A nanobody against a putative addiction module antidote protein from Parachlamydiaceae

The site on this Parachlamydiaceae protein, a putative addiction module antidote, posed a mixed chemical problem: nonpolar helical surface lay among acidic and basic side chains, so a binder had to cover the former without leaving the latter buried and unpaired. All structures and effects on binding were computed, and none was measured.

Target sequence, possibly a single domain: MRKLQSYKEQLVERLKDSEYASAYLKACLDESFETNDIGVFQLAIRNVVEAHGGMTEISSKIDVNRESFYKSLSEKGNAKFFTLANAIKACGLEMDFHPIGV

Starting nanobody, the first lead: EVQLVESGGGLVQAGGSLRLSCAASGSISDDRVQRWYRQAPGKQRELVASIDPDGDTDYVDSVKGRFTISRDNAENTLYLQMNSLKPEDTAVYYCWDFDFSRGAKSYWGQGTQVTVSS

Here is the predicted structure of the unmutated complex.
Amino acid sequence: MRKLQSYKEQLVERLKDSEYASAYLKACLDESFETNDIGVFQLAIRNVVEAHGGMTEISSKIDVNRESFYKSLSEKGNAKFFTLANAIKACGLEMDFHPIGV
Amino acid sequence: EVQLVESGGGLVQAGGSLRLSCAASGSISDDRVQRWYRQAPGKQRELVASIDPDGDTDYVDSVKGRFTISRDNAENTLYLQMNSLKPEDTAVYYCWDFDFSRGAKSYWGQGTQVTVSS
């Protein structure tokens, strides 16, 4: 018997692969830069959090209130940089910088 | 591949109303941010309204209380109801769609002209 998965369920499964999650966050961050709006990137982190333990586990790891954390990762959320960075790190990823053009 | 087609623009007198539509084609998910942007001649494109995957909406201050963003997922169509139109609302209106679960890619419509005469 075949079980259909939603596109969201398929995405969450792929995001468990750290290489895929890294490329995904980069693509979504680039879109946020293109539209000058952090909301896409914040929502992307929410999807990665779902794949790497879920909102309850990750908020506990970074010692923040779960409800506030969820709201900060919305399109119109205003997450602080350290909140975003700590969430990414708790998901097993780190930020890195490359010179433009290389 | 997703294509977005806007419609419903036109010429209207100040105080009037228009309803813009943006029909999406292709395979799309429910996991999207959808927005309306506008661009007046000689100006940068600006955000007008957005709706997120949770259904939460947001608006630029100049249109709050006059414009309403909504969507019909069964028809894959995004709407902008524009009431109490002013000459400064004159612009080309563009829909924008970003699908988190289908490639993490954005799409733009071709734009529809809205002209508000005094």

Residues were numbered sequentially along each chain, with no antibody scheme. Every mutation was on the binder.

Candidate 1 combined Asp31 to Phe, Val33 to Tyr and Arg102 to Leu. Asp31 had grazed target Lys8, Leu11 and Asn47, Val33 had rested on Glu75, and Arg102 had hydrogen-bonded to Tyr7. For predicted binding, the set was strongly detrimental. No reliable pose emerged, leaving the cause open.

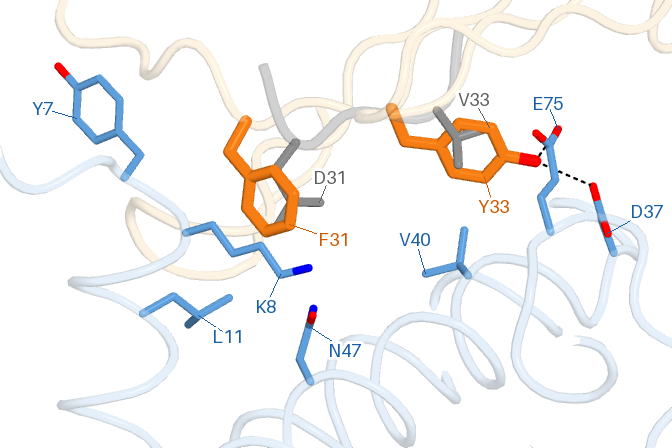
Asp31 to Phe and Val33 to Tyr near target Lys8, Asn47 and Glu75, with old side chains gray, new ones orange and target residues blue. Dashes in these pictures mark polar contacts in a single prediction; the text follows the consensus of the predictions, so the two can differ.

Candidate 2 changed Asp54 to Asn in CDR2, where the aspartate had formed a salt bridge with target Arg46 and a hydrogen bond with Tyr70. The mutation hurt modelled binding. Asn only brushed those partners, suggesting that the negative charge mattered.

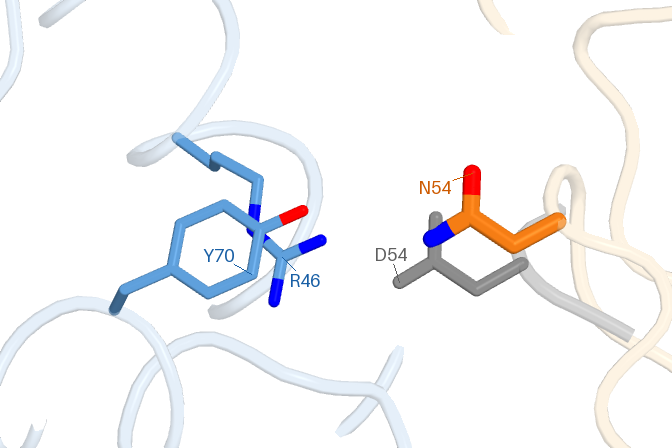
Asp54 to Asn with target Arg46 and Tyr70.

Candidate 3 changed Asp52 to Asn. Asp52 had lain against target Glu75, a like charge. Predicted binding fell far below the current lead. Asn made only faint contact with Leu43 and Glu75, and binder Arg35 stopped packing against target Asp37. Removing a repulsion would normally help, and the contacts did not explain so large a loss.

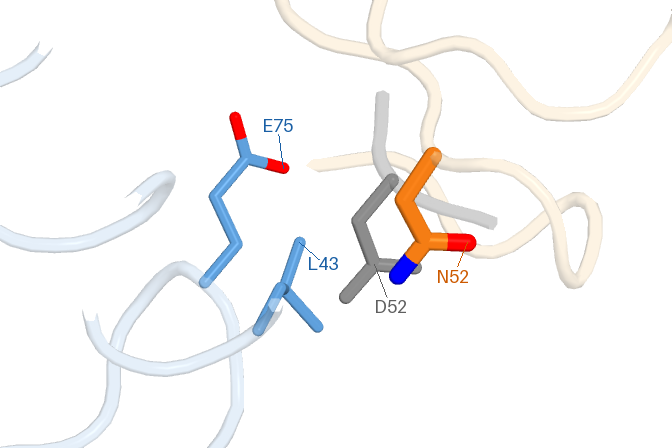
Asp52 to Asn with target Leu43 and Glu75.

Candidate 4 paired Asp52 to Gln, beside target Glu75, with Arg102 to Lys, at the hydrogen bond to Tyr7. On this prediction, binding would be much weaker. Gln bonded to the Glu75 backbone, but Lys merely touched Tyr7, and the binder lost Arg35's packing on Asp37 and Asp54's bond to Tyr70. Both amides at 52 had now accompanied losses, so the aspartate may have organized its neighbors.

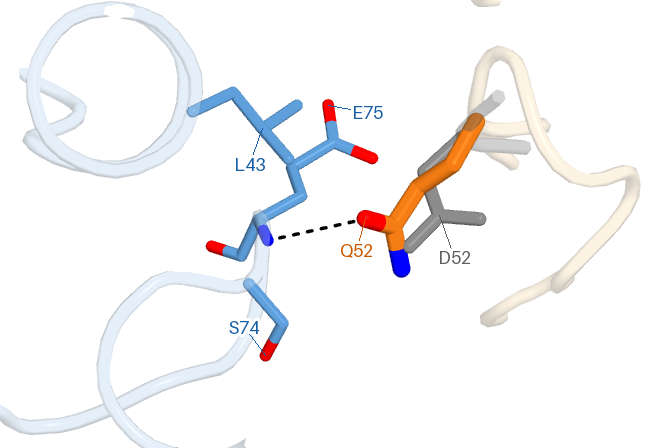
Asp52 to Gln with target Leu43, Ser74 and Glu75.

Candidate 5 changed Ser50 to Asp, replacing a CDR2 hydroxyl that had hydrogen-bonded to target Glu75. The computed effect on binding was detrimental. A second carboxylate now faced Glu75, probably repelling it, and the same two contacts of binder Arg35 and Asp54 disappeared.

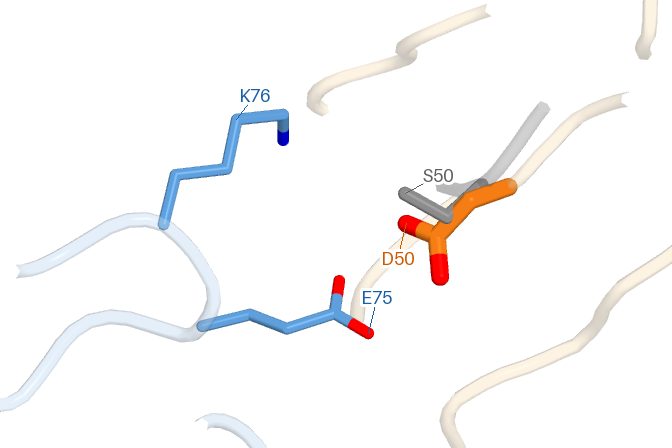
Ser50 to Asp with target Glu75 and Lys76.

Candidate 6 carried Ser50 to Met, Asp52 to Pro and Phe98 to Glu. The first two had contacted target Glu75, while Phe98 in CDR3 had covered Cys28, Glu31 and Val40. Together they badly hurt predicted binding. The pose was uncertain, though an acid on that partly nonpolar, partly acidic patch was one plausible cause.

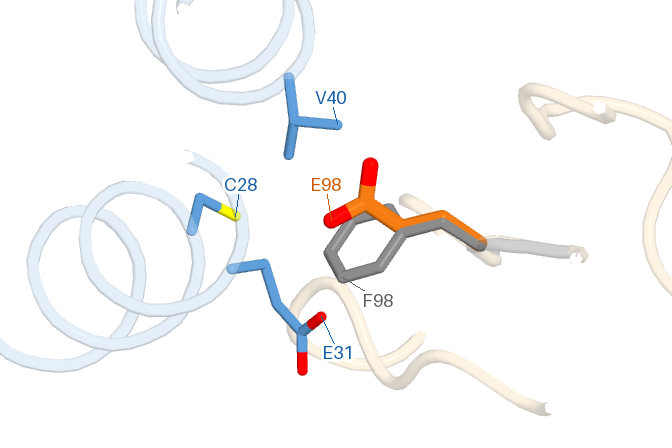
Phe98 to Glu, overlaid on the earlier design's pose, with target Cys28, Glu31 and Val40.

Candidate 7 changed Trp96 to Tyr in CDR3, where the indole had leaned on target Thr35. Modelled binding rose, and this became the current lead. Tyr kept that contact and both packed against and hydrogen-bonded to Glu31, while binder Ser27 gained a bond to target Tyr7. The phenol probably suited this polar spot by supplying a ring and a well-placed donor.

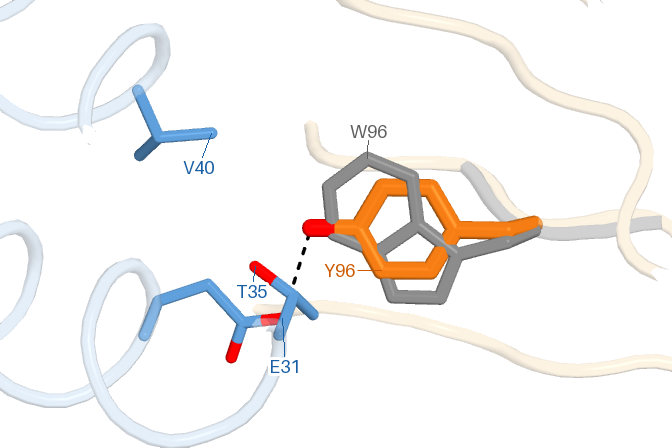
Trp96 to Tyr with target Glu31, Thr35 and Val40.

Candidate 8 combined Arg35 to Thr with Arg102 to Ala. Arg35 in CDR1 had formed salt bridges with target Asp37 and Glu75, and Arg102 had bonded to Tyr7. Binding was predicted to be far weaker. Thr hardly reached Glu75, and Ala still touched Tyr7. Losing both salt bridges was the likelier cause, despite a new bond from binder Arg45 to the target's Glu34 backbone.

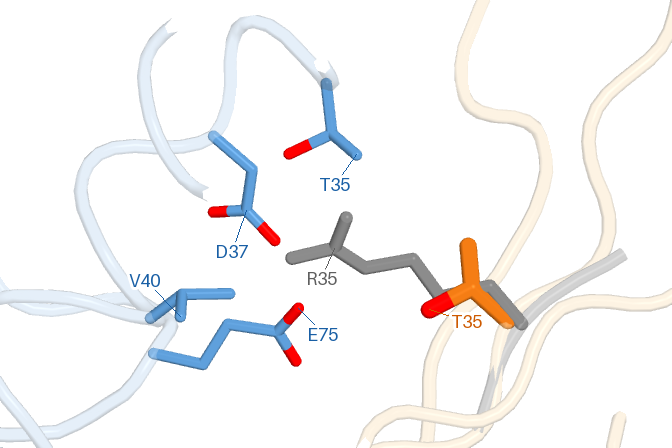
Arg35 to Thr with target Thr35, Asp37 and Glu75.

Candidate 9 carried Val33 to Tyr, Arg102 to Leu and Ala104 to Pro, at positions touching target Glu75, Tyr7 and Tyr24 respectively. For computed binding, the combination was severely detrimental. Leu stayed on Tyr7 and Pro added Cys28. Tyr33 bonded to Asp37 and Glu75, but binder Arg35 lost its salt bridge to Glu75, suggesting that the ring competed with it.

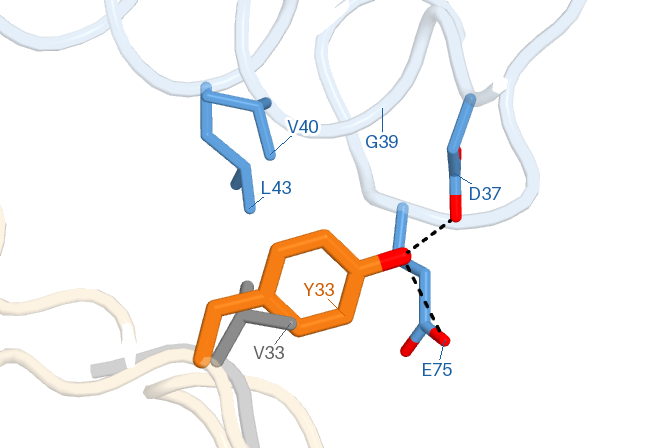
Val33 to Tyr with target Asp37, Val40 and Glu75.

Candidate 10 paired Val33 to Tyr, next to target Glu75, with Tyr96 to Trp, at the contact with Glu31 and Thr35. The pair greatly hurt predicted binding, and no dependable pose was found. Since this was the starting nanobody with only Tyr33 added, that ring was probably disruptive.

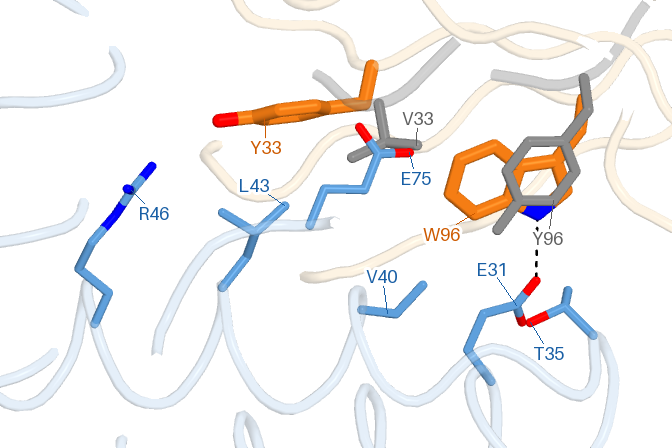
Tyr96 to Trp and Val33 to Tyr with target Glu31, Thr35 and Glu75.

Candidate 11 combined Arg35 to Leu and Asp54 to Tyr. The old residues had paired with target Asp37 and Glu75, and with Arg46 and Tyr70, respectively. Modelled binding dropped steeply. The binder could not be placed with confidence, plausibly because neither replacement could form a salt bridge.

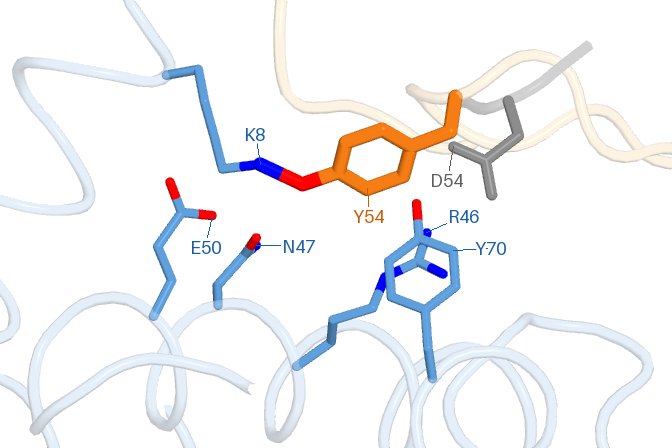
Asp54 to Tyr with target Arg46, Asn47 and Tyr70.

Candidate 12 carried Ser27 to Gly, Pro53 to Thr and Phe100 to Pro. Ser27 had bonded to target Tyr7 and Pro53 had touched Leu43. Phe100 had covered Val40, Leu43 and Ala44, with a backbone bond to Tyr24. On this prediction, binding would be much weaker. The pose was unresolved, but losing the ring from that hydrophobic patch may have contributed.

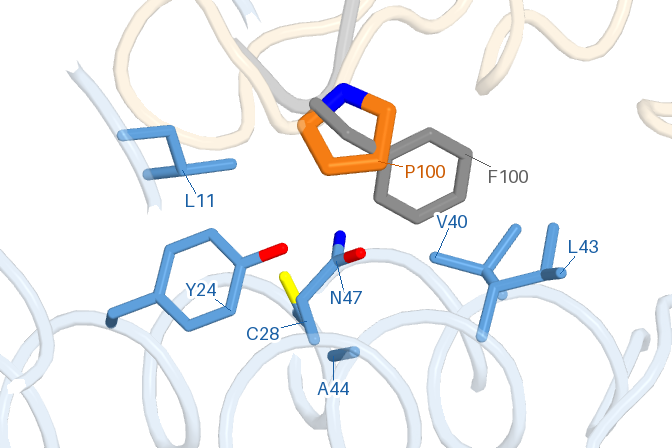
Phe100 to Pro with target Tyr24, Val40, Leu43 and Ala44.

Candidate 13 changed Arg102 to Gly, removing a CDR3 side chain that had packed against and hydrogen-bonded to target Tyr7. For predicted binding, this was about neutral, and the current lead stayed. Gly made no lasting contact, so the arginine appeared dispensable, which strengthened the case against Thr35 in candidate 8.

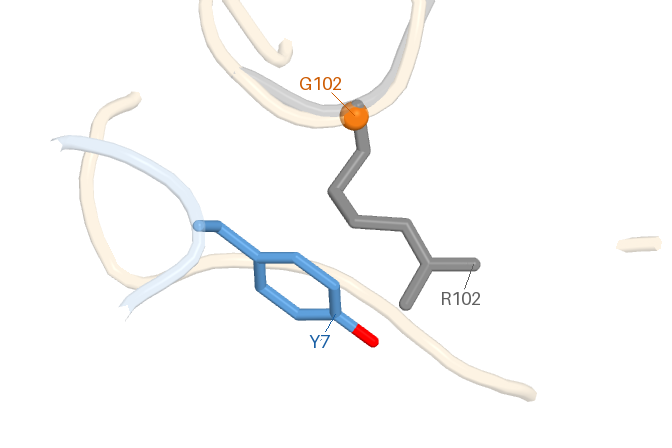
Arg102 to Gly with target Tyr7.

Candidate 14 combined Ile51 to Tyr, Phe98 to Tyr and Ser101 to Val. Ile51 had skimmed target Glu75, Phe98 had covered Cys28, Glu31 and Val40, and Ser101 had touched Tyr7 and Leu11. The set hurt computed binding considerably. Those contacts survived, and Val101 added a backbone bond to Arg14, so the contacts offered no explanation.

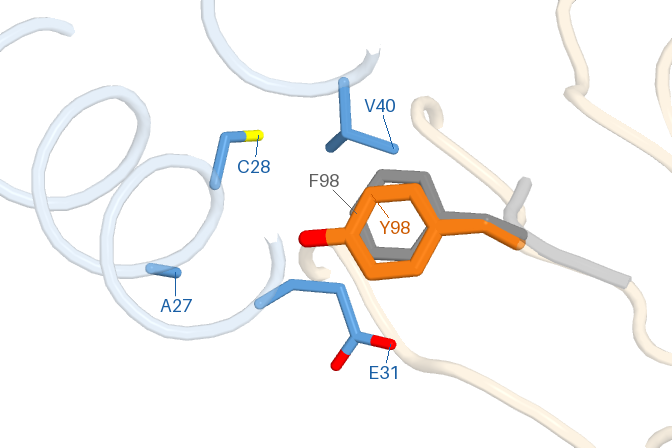
Phe98 to Tyr with target Cys28, Glu31 and Val40.

Candidate 15 paired Asp31 to Gln with Ala104 to Pro. In the current lead, Asp31 had bonded to target Asn47 and Ala104 had touched Tyr24. Predicted binding went up, and both mutations were kept. Gln lay against Tyr7 and Lys8, and Pro spanned Tyr24, Ala27 and Cys28, although binder Ser27 and Ser101 lost contacts with Tyr7. Proline may have filled the patch and stiffened CDR3, but neither mutation was tested alone.

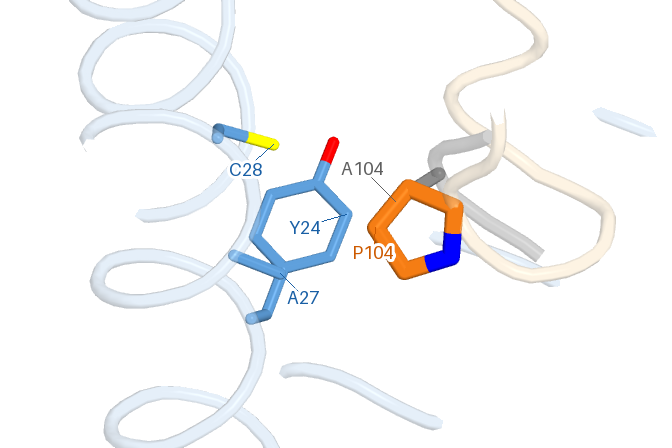
Ala104 to Pro with target Tyr24, Ala27 and Cys28.

Candidate 16 combined Tyr96 to Phe with Arg102 to Tyr. Tyr96 had bonded to target Glu31, while Arg102 by now scarcely met Tyr7. Binding was predicted to be far weaker. Tyr102 reached Tyr7, Gln10 and Arg14, but Phe96 retained only Thr35, and binder Phe100 left Cys28 and Val40. The missing hydroxyl was a likely contributor, consistent with candidate 7.

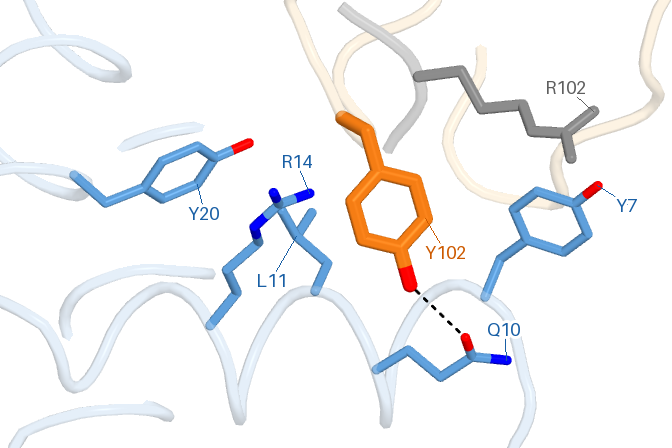
Arg102 to Tyr with target Tyr7, Gln10 and Arg14.

Candidate 17 carried Thr57 to Ile, Ser101 to Val and Arg102 to Leu. Thr57 and Ser101 had made backbone hydrogen bonds with target Lys76 and Arg14 respectively, and Arg102 had grazed Tyr7. For modelled binding, the set was beneficial, and it became the current lead. Ile57 had no stable contact, Val101 kept the Arg14 bond and packed against Tyr7 and Leu11, and Leu102 settled on Tyr7. Better nonpolar coverage there probably helped, though no single mutation could be credited.

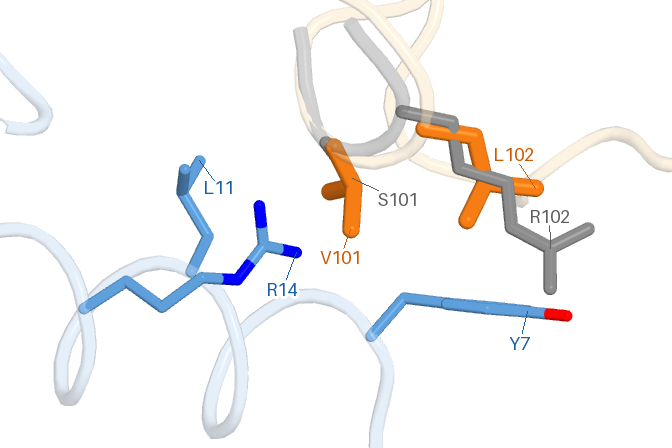
Ser101 to Val and Arg102 to Leu with target Tyr7, Leu11 and Arg14.

Candidate 17 was the best overall, with a confidently modelled interface and far better predicted binding than the start. It carried Gln31, Ile57, Tyr96, Val101, Leu102 and Pro104.

Final sequence: EVQLVESGGGLVQAGGSLRLSCAASGSISDQRVQRWYRQAPGKQRELVASIDPDGDIDYVDSVKGRFTISRDNAENTLYLQMNSLKPEDTAVYYCYDFDFVLGPKSYWGQGTQVTVSS

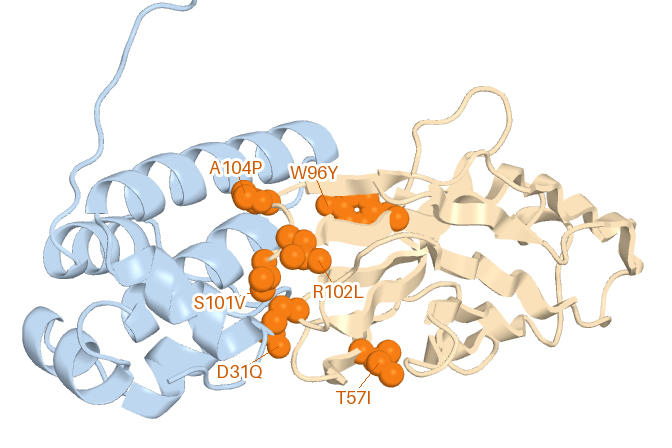
The final complex, with the target pale blue, the binder pale orange and the mutated side chains as orange spheres.

The predictions favored complementary polar groups on the binder: Arg35 for target Asp37 and Glu75, Asp54 for Arg46 and Tyr70, Ser50 for Glu75, and the Tyr96 hydroxyl for Glu31. They also favored keeping Asp52 despite its acidic neighbor.

The best design placed nonpolar CDR3 side chains on the target's helices: Phe98 and Phe100 around Val40, Pro104 on Tyr24, Ala27 and Cys28, and Val101 and Leu102 on Tyr7. Support for these came from combined mutations, and position 102 also tolerated glycine.

The changes to avoid, on these predictions, were neutralizing binder positions 35, 52 or 54, adding an acid at 50, putting a bulky tyrosine at 33, and removing the hydroxyl at 96.